Scientist: The target is a DUF4926 domain-containing protein from Oxalobacteraceae, and the binder is a nanobody.

Target sequence: MKFEQYDVVRLKGLHMQVRDHADEFNLRLPVAGDVATIVEVYSKPPGYVLECSDRTGITQWLIAFGPDDVELELVE

Starting design: QVQLQESGGGLVQAGGSLRLSCAASGTDFRINAMGWYRQAPGKEREFVATIYGSGSIRYADSVKGRFTISRDNAKNTVYLQMNSLKPEDTAVYYCAVLSVSISTFFGQYAYWGQGTQVTVSS

Predicted structure:
Amino acid sequence: MKFEQYDVVRLKGLHMQVRDHADEFNLRLPVAGDVATIVEVYSKPPGYVLECSDRTGITQWLIAFGPDDVELELVE
Amino acid sequence: QVQLQESGGGLVQAGGSLRLSCAASGTDFRINAMGWYRQAPGKEREFVATIYGSGSIRYADSVKGRFTISRDNAKNTVYLQMNSLKPEDTAVYYCAVLSVSISTFFGQYAYWGQGTQVTVSS
Repeated sequence: MKFEQYDVVRLKGLHMQVRDHADEFNLRLPVAGDVATIVEVYSKPPGYVLECSDRTGITQWLIAFGPDDVELELVE
Repeated sequence: QVQLQESGGGLVQAGGSLRLSCAASGTDFRINAMGWYRQAPGKEREFVATIYGSGSIRYADSVKGRFTISRDNAKNTVYLQMNSLKPEDTAVYYCAVLSVSISTFFGQYAYWGQGTQVTVSS
């Protein structure tokens, strides 16, 4: 089942080598258990851009994932 | 590929203001975030401000209340309004853009401008 733009999802697993360092736009790397919003959905090639913020609204990371890079579940 | 053109730097007296601009151009990309960094002589590059496509904004503590980041989505341009400038703000200011390629290869890349000098005299 595909996810849609602006769905809130939890990262159940990471199946790619996450970058070794935060880039200039990321305060930290994603970890399993993070909750993020899908800000863009791509279909060819398929993929998601996810944005994770802390509880005060400060963006922690914004990372593009391919379909096999991450396992997601919808957060209701 | 994304190309960046910065402008608006210069010499200004302490307490003055400058407005920096950075226009992004190119084909087959989406901009997910835009921001500003600066580097003074003999120091490491430091974060100044970032604006995300979601509208989220982040500032370095040293510039909060004095600097304002904004973007014009129609022009793919990010701005930095710098008020109440201090000599310690003297640096080369770099525009940075986080972009996703959307046509031939799915990938996310950071792009950097050439920098614009800001000099604040006492």

How does the binder sit?

Colleague: Structures and outcomes here are all computed, so each change in binding is a prediction rather than a measurement. Numbering runs sequentially along each chain, without an antibody scheme.

The binder's Ala33, Thr50, Ala96 and Leu98 surround Phe25 in a target loop, while framework Tyr37 and Trp112 meet target Glu24. CDR2 lies against target Glu51, Thr59 and Leu62, and CDR3 reaches target Tyr42 and Ala64.

Scientist: What happens with Ile102 to Gln and Phe106 to Ile, both in CDR3?

Colleague: This variant is predicted to bind worse. Ile102 rests on target Tyr42, and Phe106 covers a patch including target Tyr42, Pro45 and Phe65. Neither replacement holds a steady contact, the binder shifts, and its Gln108 loses a hydrogen bond to target Ala64. Lost nonpolar packing may be responsible, but the two effects cannot be separated.

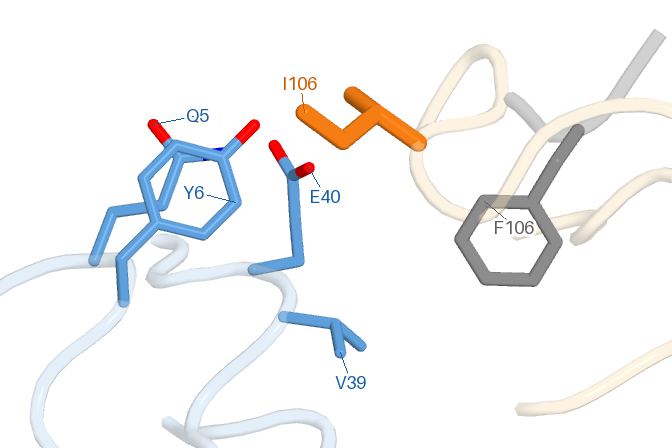
Phe106 to Ile, with the old binder overlaid on the new pose, shows the old side chain in gray, the new in orange, and target Gln5, Tyr6, Val39 and Glu40 in blue. These views use one predicted model apiece and draw its polar contacts as dashes; only those that persist from model to model count as bonds in the text.

Scientist: And Thr50 to Tyr in CDR2, with Phe106 to Met?

Colleague: The predicted effect is strongly negative. In the starting design, Thr50 touches target Phe25 and Phe106 lies by target Tyr42. The variant cannot be placed reliably, so its contacts are unknown. Tyrosine might crowd Phe25, though that is only an inference.

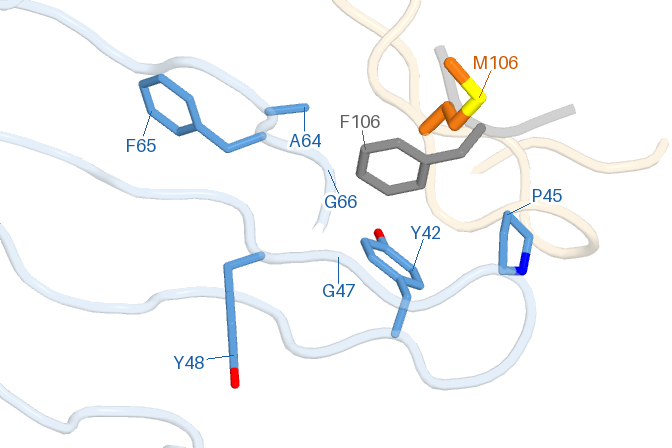
Phe106 to Met is overlaid on the earlier pose, beside target Tyr42, Pro45 and Phe65.

Scientist: What about Arg58 to Tyr in CDR2 and Leu98 to Phe in CDR3?

Colleague: Together they are predicted to weaken binding. Arg58 originally leans on target Leu27, and Leu98 on target Phe25. Rigid rings may fit these places poorly, but there is no dependable arrangement to check that against. The starting design remains the baseline.

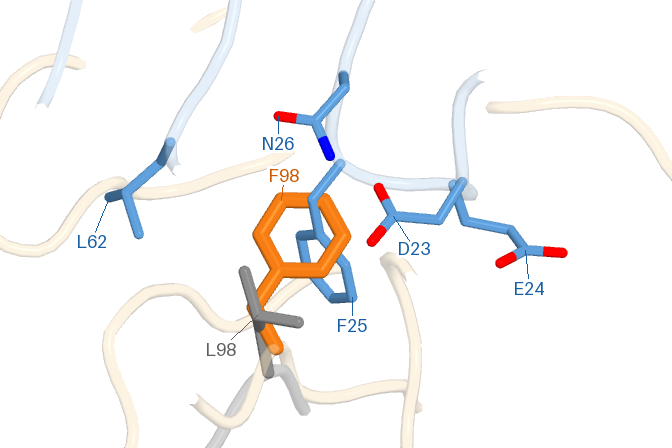
Leu98 to Phe is superimposed on the earlier pose, near target Glu24, Phe25 and Leu62.

Scientist: In CDR1, how do Arg30 to Tyr and Gly35 to Asn fare?

Colleague: The variant is predicted to bind much worse. Tyrosine lacks the charge for Arg30's salt bridge to target Glu40, and asparagine adds bulk where Gly35 grazes target Phe25. Either could matter, and the variant's placement is too uncertain to show new contacts.

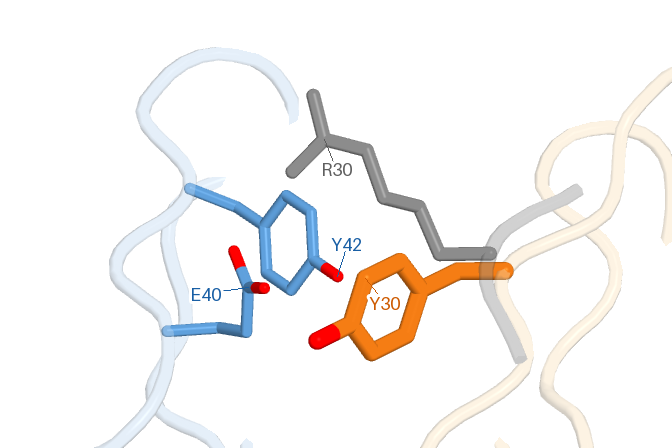
Arg30 to Tyr is laid over the earlier pose, with target Glu40 and Tyr42.

Scientist: What do Gly53 to Ile and Ser56 to Arg do in CDR2?

Colleague: They are predicted to strengthen binding, and both enter the baseline. Gly53 has no lasting contact, whereas Ile53 rests against target Glu40. Arg56 keeps serine's hydrogen bond to the backbone of target Gly57 and trades the one to target Thr59 for one to target Ser53. It also forms a salt bridge with target Glu51. Added packing and complementary charge plausibly outweigh CDR3's lost contacts with target Tyr42 and Pro45, though neither substitution can take sole credit.

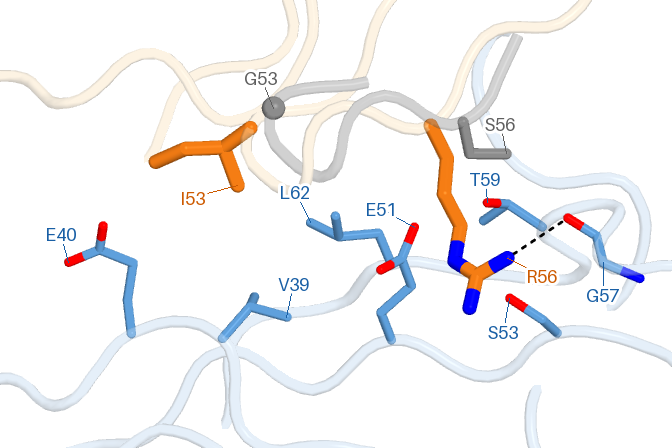
Gly53 to Ile and Ser56 to Arg appear with target Glu40, Glu51, Ser53 and Gly57.

Scientist: How about Asn32 to Gly in CDR1, with Ile102 to Phe?

Colleague: Predicted binding is about the same, so neither is kept. Glycine gives up most of Asn32's contact with target Val49 and Leu62, while Phe102 reaches target Tyr42, which Ile102 now misses. The salt bridges from binder Arg30 and Arg56 also disappear. Gains and losses may cancel.

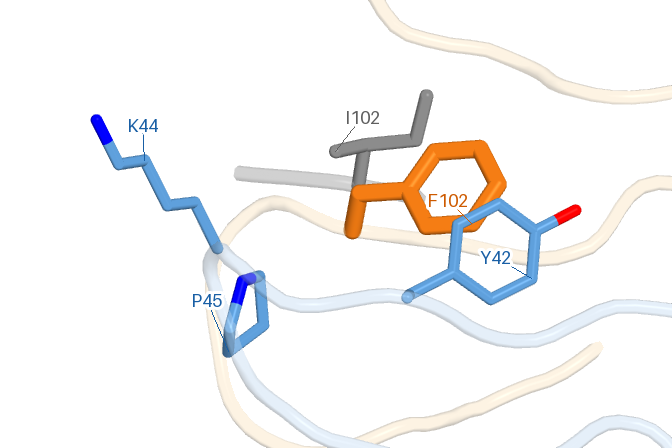
Ile102 to Phe is shown with target Tyr42, Lys44 and Pro45.

Scientist: And Tyr52 to Leu alone, in CDR2?

Colleague: The predicted effect is negative. Tyr52 hydrogen-bonds to the backbone of target Phe25 and lies against target Thr59 and Leu62. Leucine touches target Glu51 and Thr59 but loses that bond, and both it and binder Asn32 lose their packing against Leu62. The site seems to suit a long aromatic side chain with a polar tip.

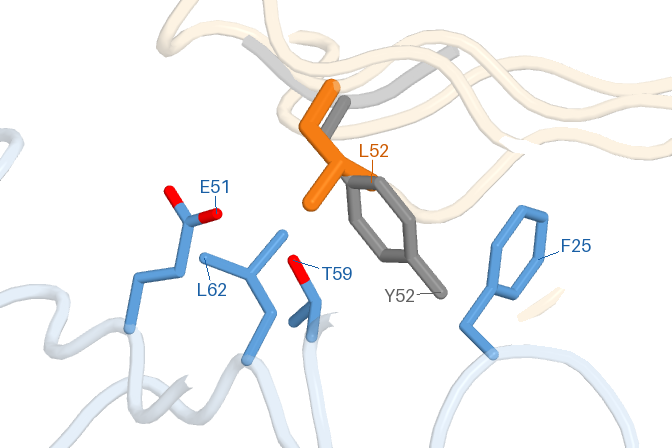
Tyr52 to Leu is drawn among target Phe25, Glu51, Thr59 and Leu62.

Scientist: What comes of Leu98 to Asn with Phe106 to Ser?

Colleague: This variant is predicted to bind better and becomes the baseline. Asn98 contacts target Phe25, as leucine does. Phe106 has no steady contact by this stage, and serine makes none either. Elsewhere, binder Ile53 and Ser54 gain contacts with target Leu62 and Val39 respectively, while binder Gln108 loses its hydrogen bond to Leu62. The contacts at the substituted positions do not explain the gain.

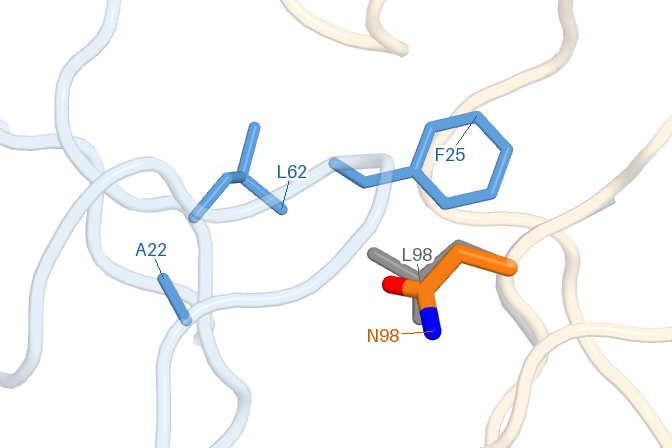
Leu98 to Asn appears beside target Ala22, Phe25 and Leu62.

Scientist: What about Phe105 to Gly in CDR3?

Colleague: There is essentially no predicted change, and Phe105 stays. In this baseline its ring covers the patch around target Tyr42, Pro45 and Phe65, whereas glycine only brushes target Pro45 and Ala64. Binder Arg30 also loses its salt bridge. The contacts do not explain this tolerance, a reminder that a broad footprint need not make a residue essential.

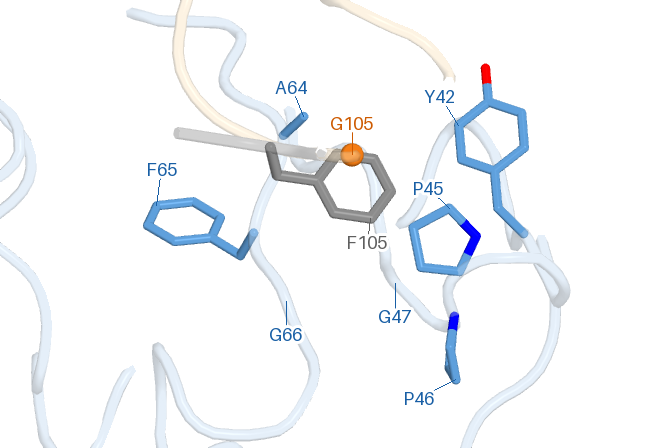
Phe105 to Gly is shown against target Tyr42, Pro45, Ala64 and Phe65.

Scientist: And Ala96 to Tyr with Ala110 to Phe, at the two ends of CDR3?

Colleague: That pair is predicted to weaken binding greatly. Ala96 sits against target Phe25, and Ala110 just reaches target Glu24. No trustworthy pose emerges with the two rings in place. They may overfill the space for that target loop, but neither can be blamed individually.

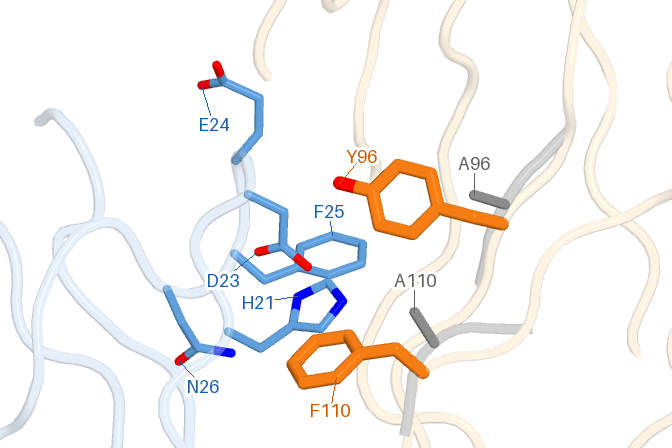
Ala96 to Tyr and Ala110 to Phe are drawn with target Asp23, Glu24 and Phe25.

Scientist: What does Ala110 to Ile do by itself?

Colleague: Its predicted effect is positive, and it is carried forward. Alanine's glancing touch on target Glu24 becomes packing against target Asp23, Glu24 and Phe25, although binder Gln108 loses contact with target Ile63. The branched, nonpolar side chain probably fills spare room beside the loop.

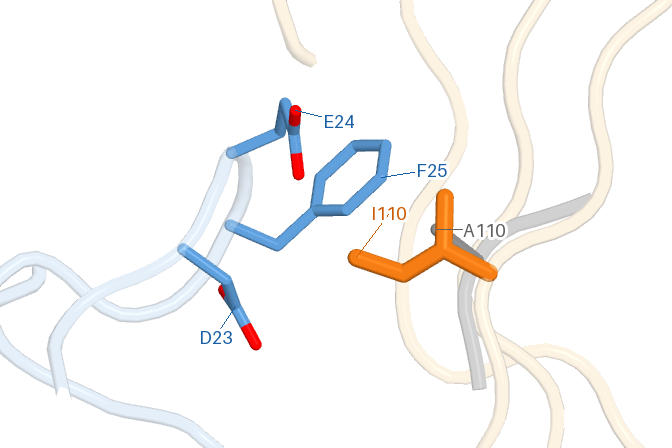
Ala110 to Ile is seen next to target Asp23, Glu24 and Phe25.

Scientist: How does Arg58 to Gln fare alongside Gln108 to Leu in CDR3?

Colleague: The variant is predicted to bind far worse. Arg58 only skims the target here, while Gln58 hydrogen-bonds to the backbone of target Gly57 and touches target Ile58. Leu108 keeps a main-chain bond to target Arg19 and lies against it and target Ile63, but loses glutamine's hydrogen bond to the backbone of target Ala64. Binder Ile110 also loses contact with target Glu24. Leaving a backbone group without its partner may be costly, though the pair does not isolate that.

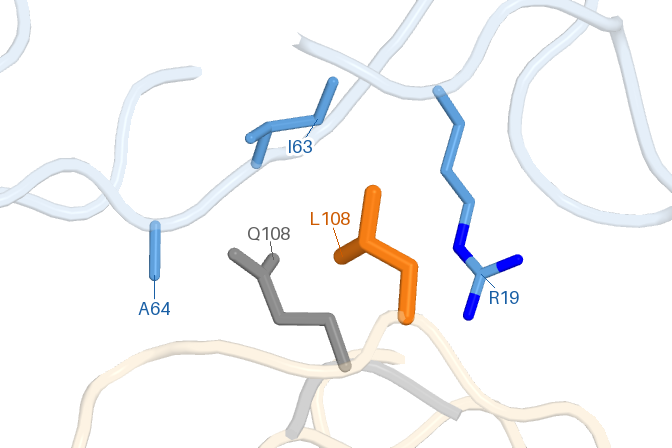
Gln108 to Leu is shown with target Arg19, Ile63 and Ala64.

Scientist: What about Tyr52 to His, with Val100 to Thr in CDR3?

Colleague: These are predicted to weaken binding sharply. His52 still touches target Phe25 and Leu62, but bonds to the backbone of Leu62 instead of Phe25. Val100 grazes target Ala64, whereas Thr100 meets target Met16. The whole binder sits differently, so these are more than local changes. The result is consistent with a preference for Tyr52, although Thr100 may contribute.

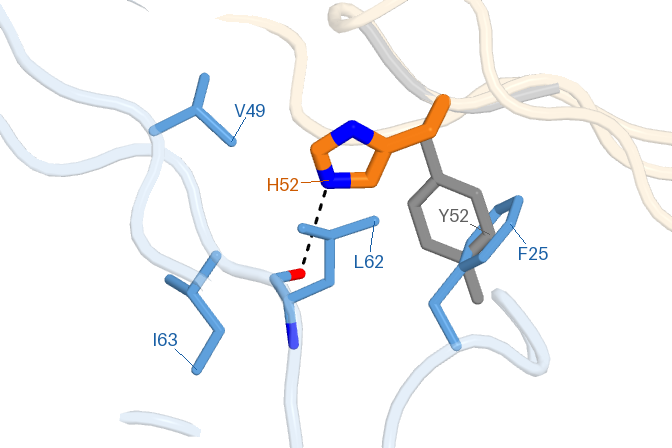
Tyr52 to His, with the old binder overlaid on the new pose, appears near target Phe25, Val49 and Leu62.

Scientist: And Val97 to Phe in CDR3?

Colleague: The predicted effect is neutral, so valine stays. Both residues make only marginal contact with target Phe25, suggesting that the extra bulk adds little to the interface.

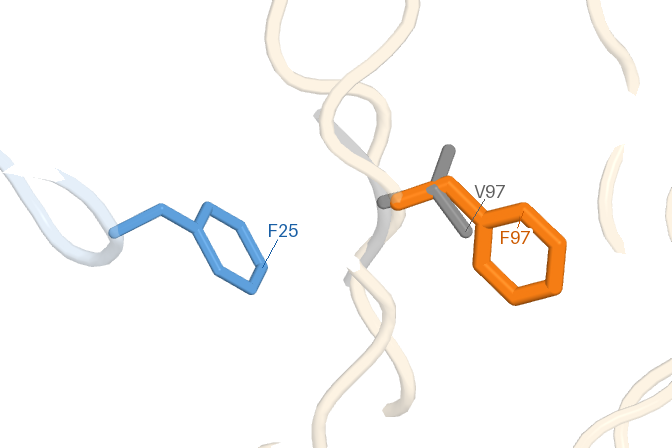
Val97 to Phe is drawn beside target Phe25.

Scientist: What happens with Ile53 to Glu?

Colleague: The predicted effect is large and negative. Isoleucine lies against target Glu40 and Leu62. Glutamate touches target Val39 instead and brings its negative charge close to Glu40, so repulsion and lost nonpolar packing are likely causes. Binder Gln108 also loses contacts with target Arg19 and Ala64.

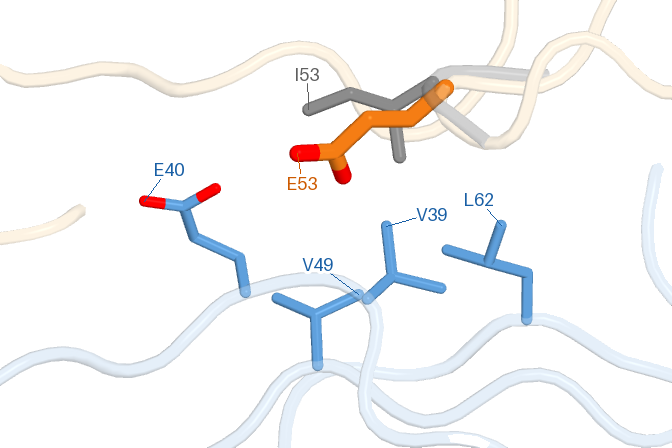
Ile53 to Glu is shown among target Val39, Glu40, Val49 and Leu62.

Scientist: How about Asn32 to Leu, with Ser103 to Tyr in CDR3?

Colleague: The pair is predicted to strengthen binding, and both join the baseline. Asn32 touches target Leu62, while leucine also reaches target Val49, a sensible match for two nonpolar strand residues. Binder position 103 only brushes target Pro45 either way. Binder Arg58 and Phe105 gain contacts, and Gln108 loses its bond to target Arg19. Leucine offers a plausible explanation, but its effect is not isolated.

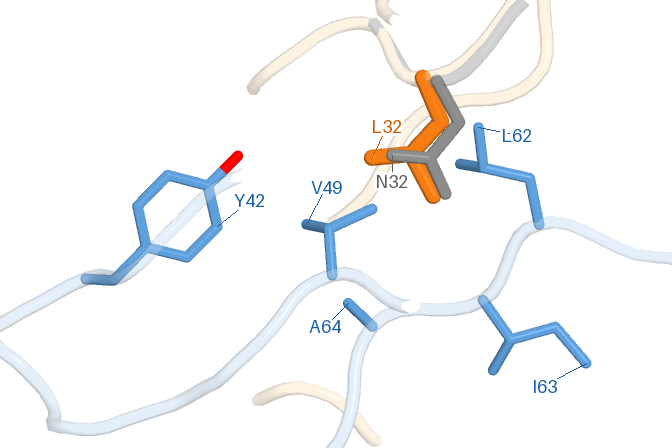
Asn32 to Leu appears with target Tyr42, Val49 and Leu62.

Scientist: And Ile53 to Tyr?

Colleague: That variant is predicted to bind worse, so isoleucine stays. Tyrosine lies against target Glu40 and hydrogen-bonds to it, but gives up isoleucine's contact with target Leu62. Glutamate loses that contact too, which suggests that nonpolar packing here is worth more than a new hydrogen bond.

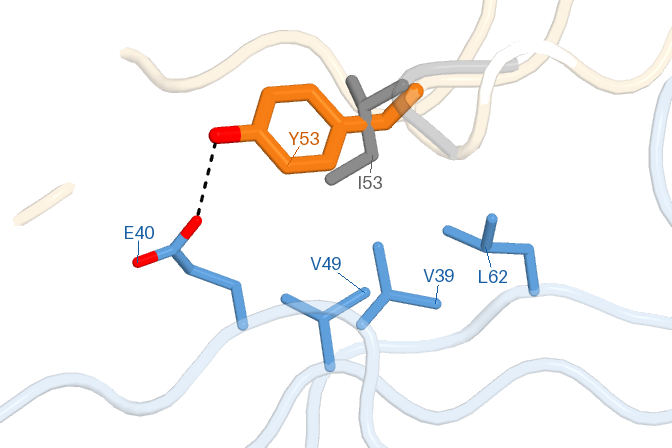
Ile53 to Tyr is drawn with target Val39, Glu40, Val49 and Leu62.

Scientist: Which design comes out best overall?

Colleague: It is the one carrying Asn32 to Leu, Gly53 to Ile, Ser56 to Arg, Leu98 to Asn, Ser103 to Tyr, Phe106 to Ser and Ala110 to Ile. It is predicted to bind far better than the start, and its interface is modelled with confidence.

Final design: QVQLQESGGGLVQAGGSLRLSCAASGTDFRILAMGWYRQAPGKEREFVATIYISGRIRYADSVKGRFTISRDNAKNTVYLQMNSLKPEDTAVYYCAVNSVSIYTFSGQYIYWGQGTQVTVSS

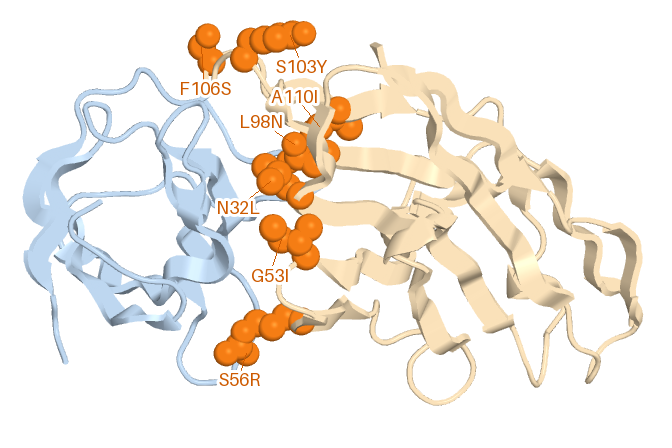
The final complex shows the target in pale blue and the binder in pale orange, with side chains that differ from the start as orange spheres.

Scientist: So what does this target want from a binder?

Colleague: The predictions favor a close fit around target Glu24 and Phe25. The binder supplies small side chains at 33, 50 and 96, framework aromatics at 37 and 112, and isoleucine at 110, while its Tyr52 bonds to the loop's backbone.

On the strands, they favor aliphatic binder residues at 32 and 53 for the patch formed by target Val49 and Leu62, arginine at 56 facing target Glu51, and glutamine at 108 for the backbone of target Ala64. Single substitutions support binder Tyr52, Ile53 and Ile110, while the rest is inferred from contacts and paired changes. Binder positions 97 and 105 tolerate the replacements tried.

The predictions argue against negative charge beside target Glu40, trading contact with target Leu62 for a polar bond, giving up the backbone bonds to target Phe25 and Ala64, and crowding new aromatic rings into the pocket that holds target Phe25.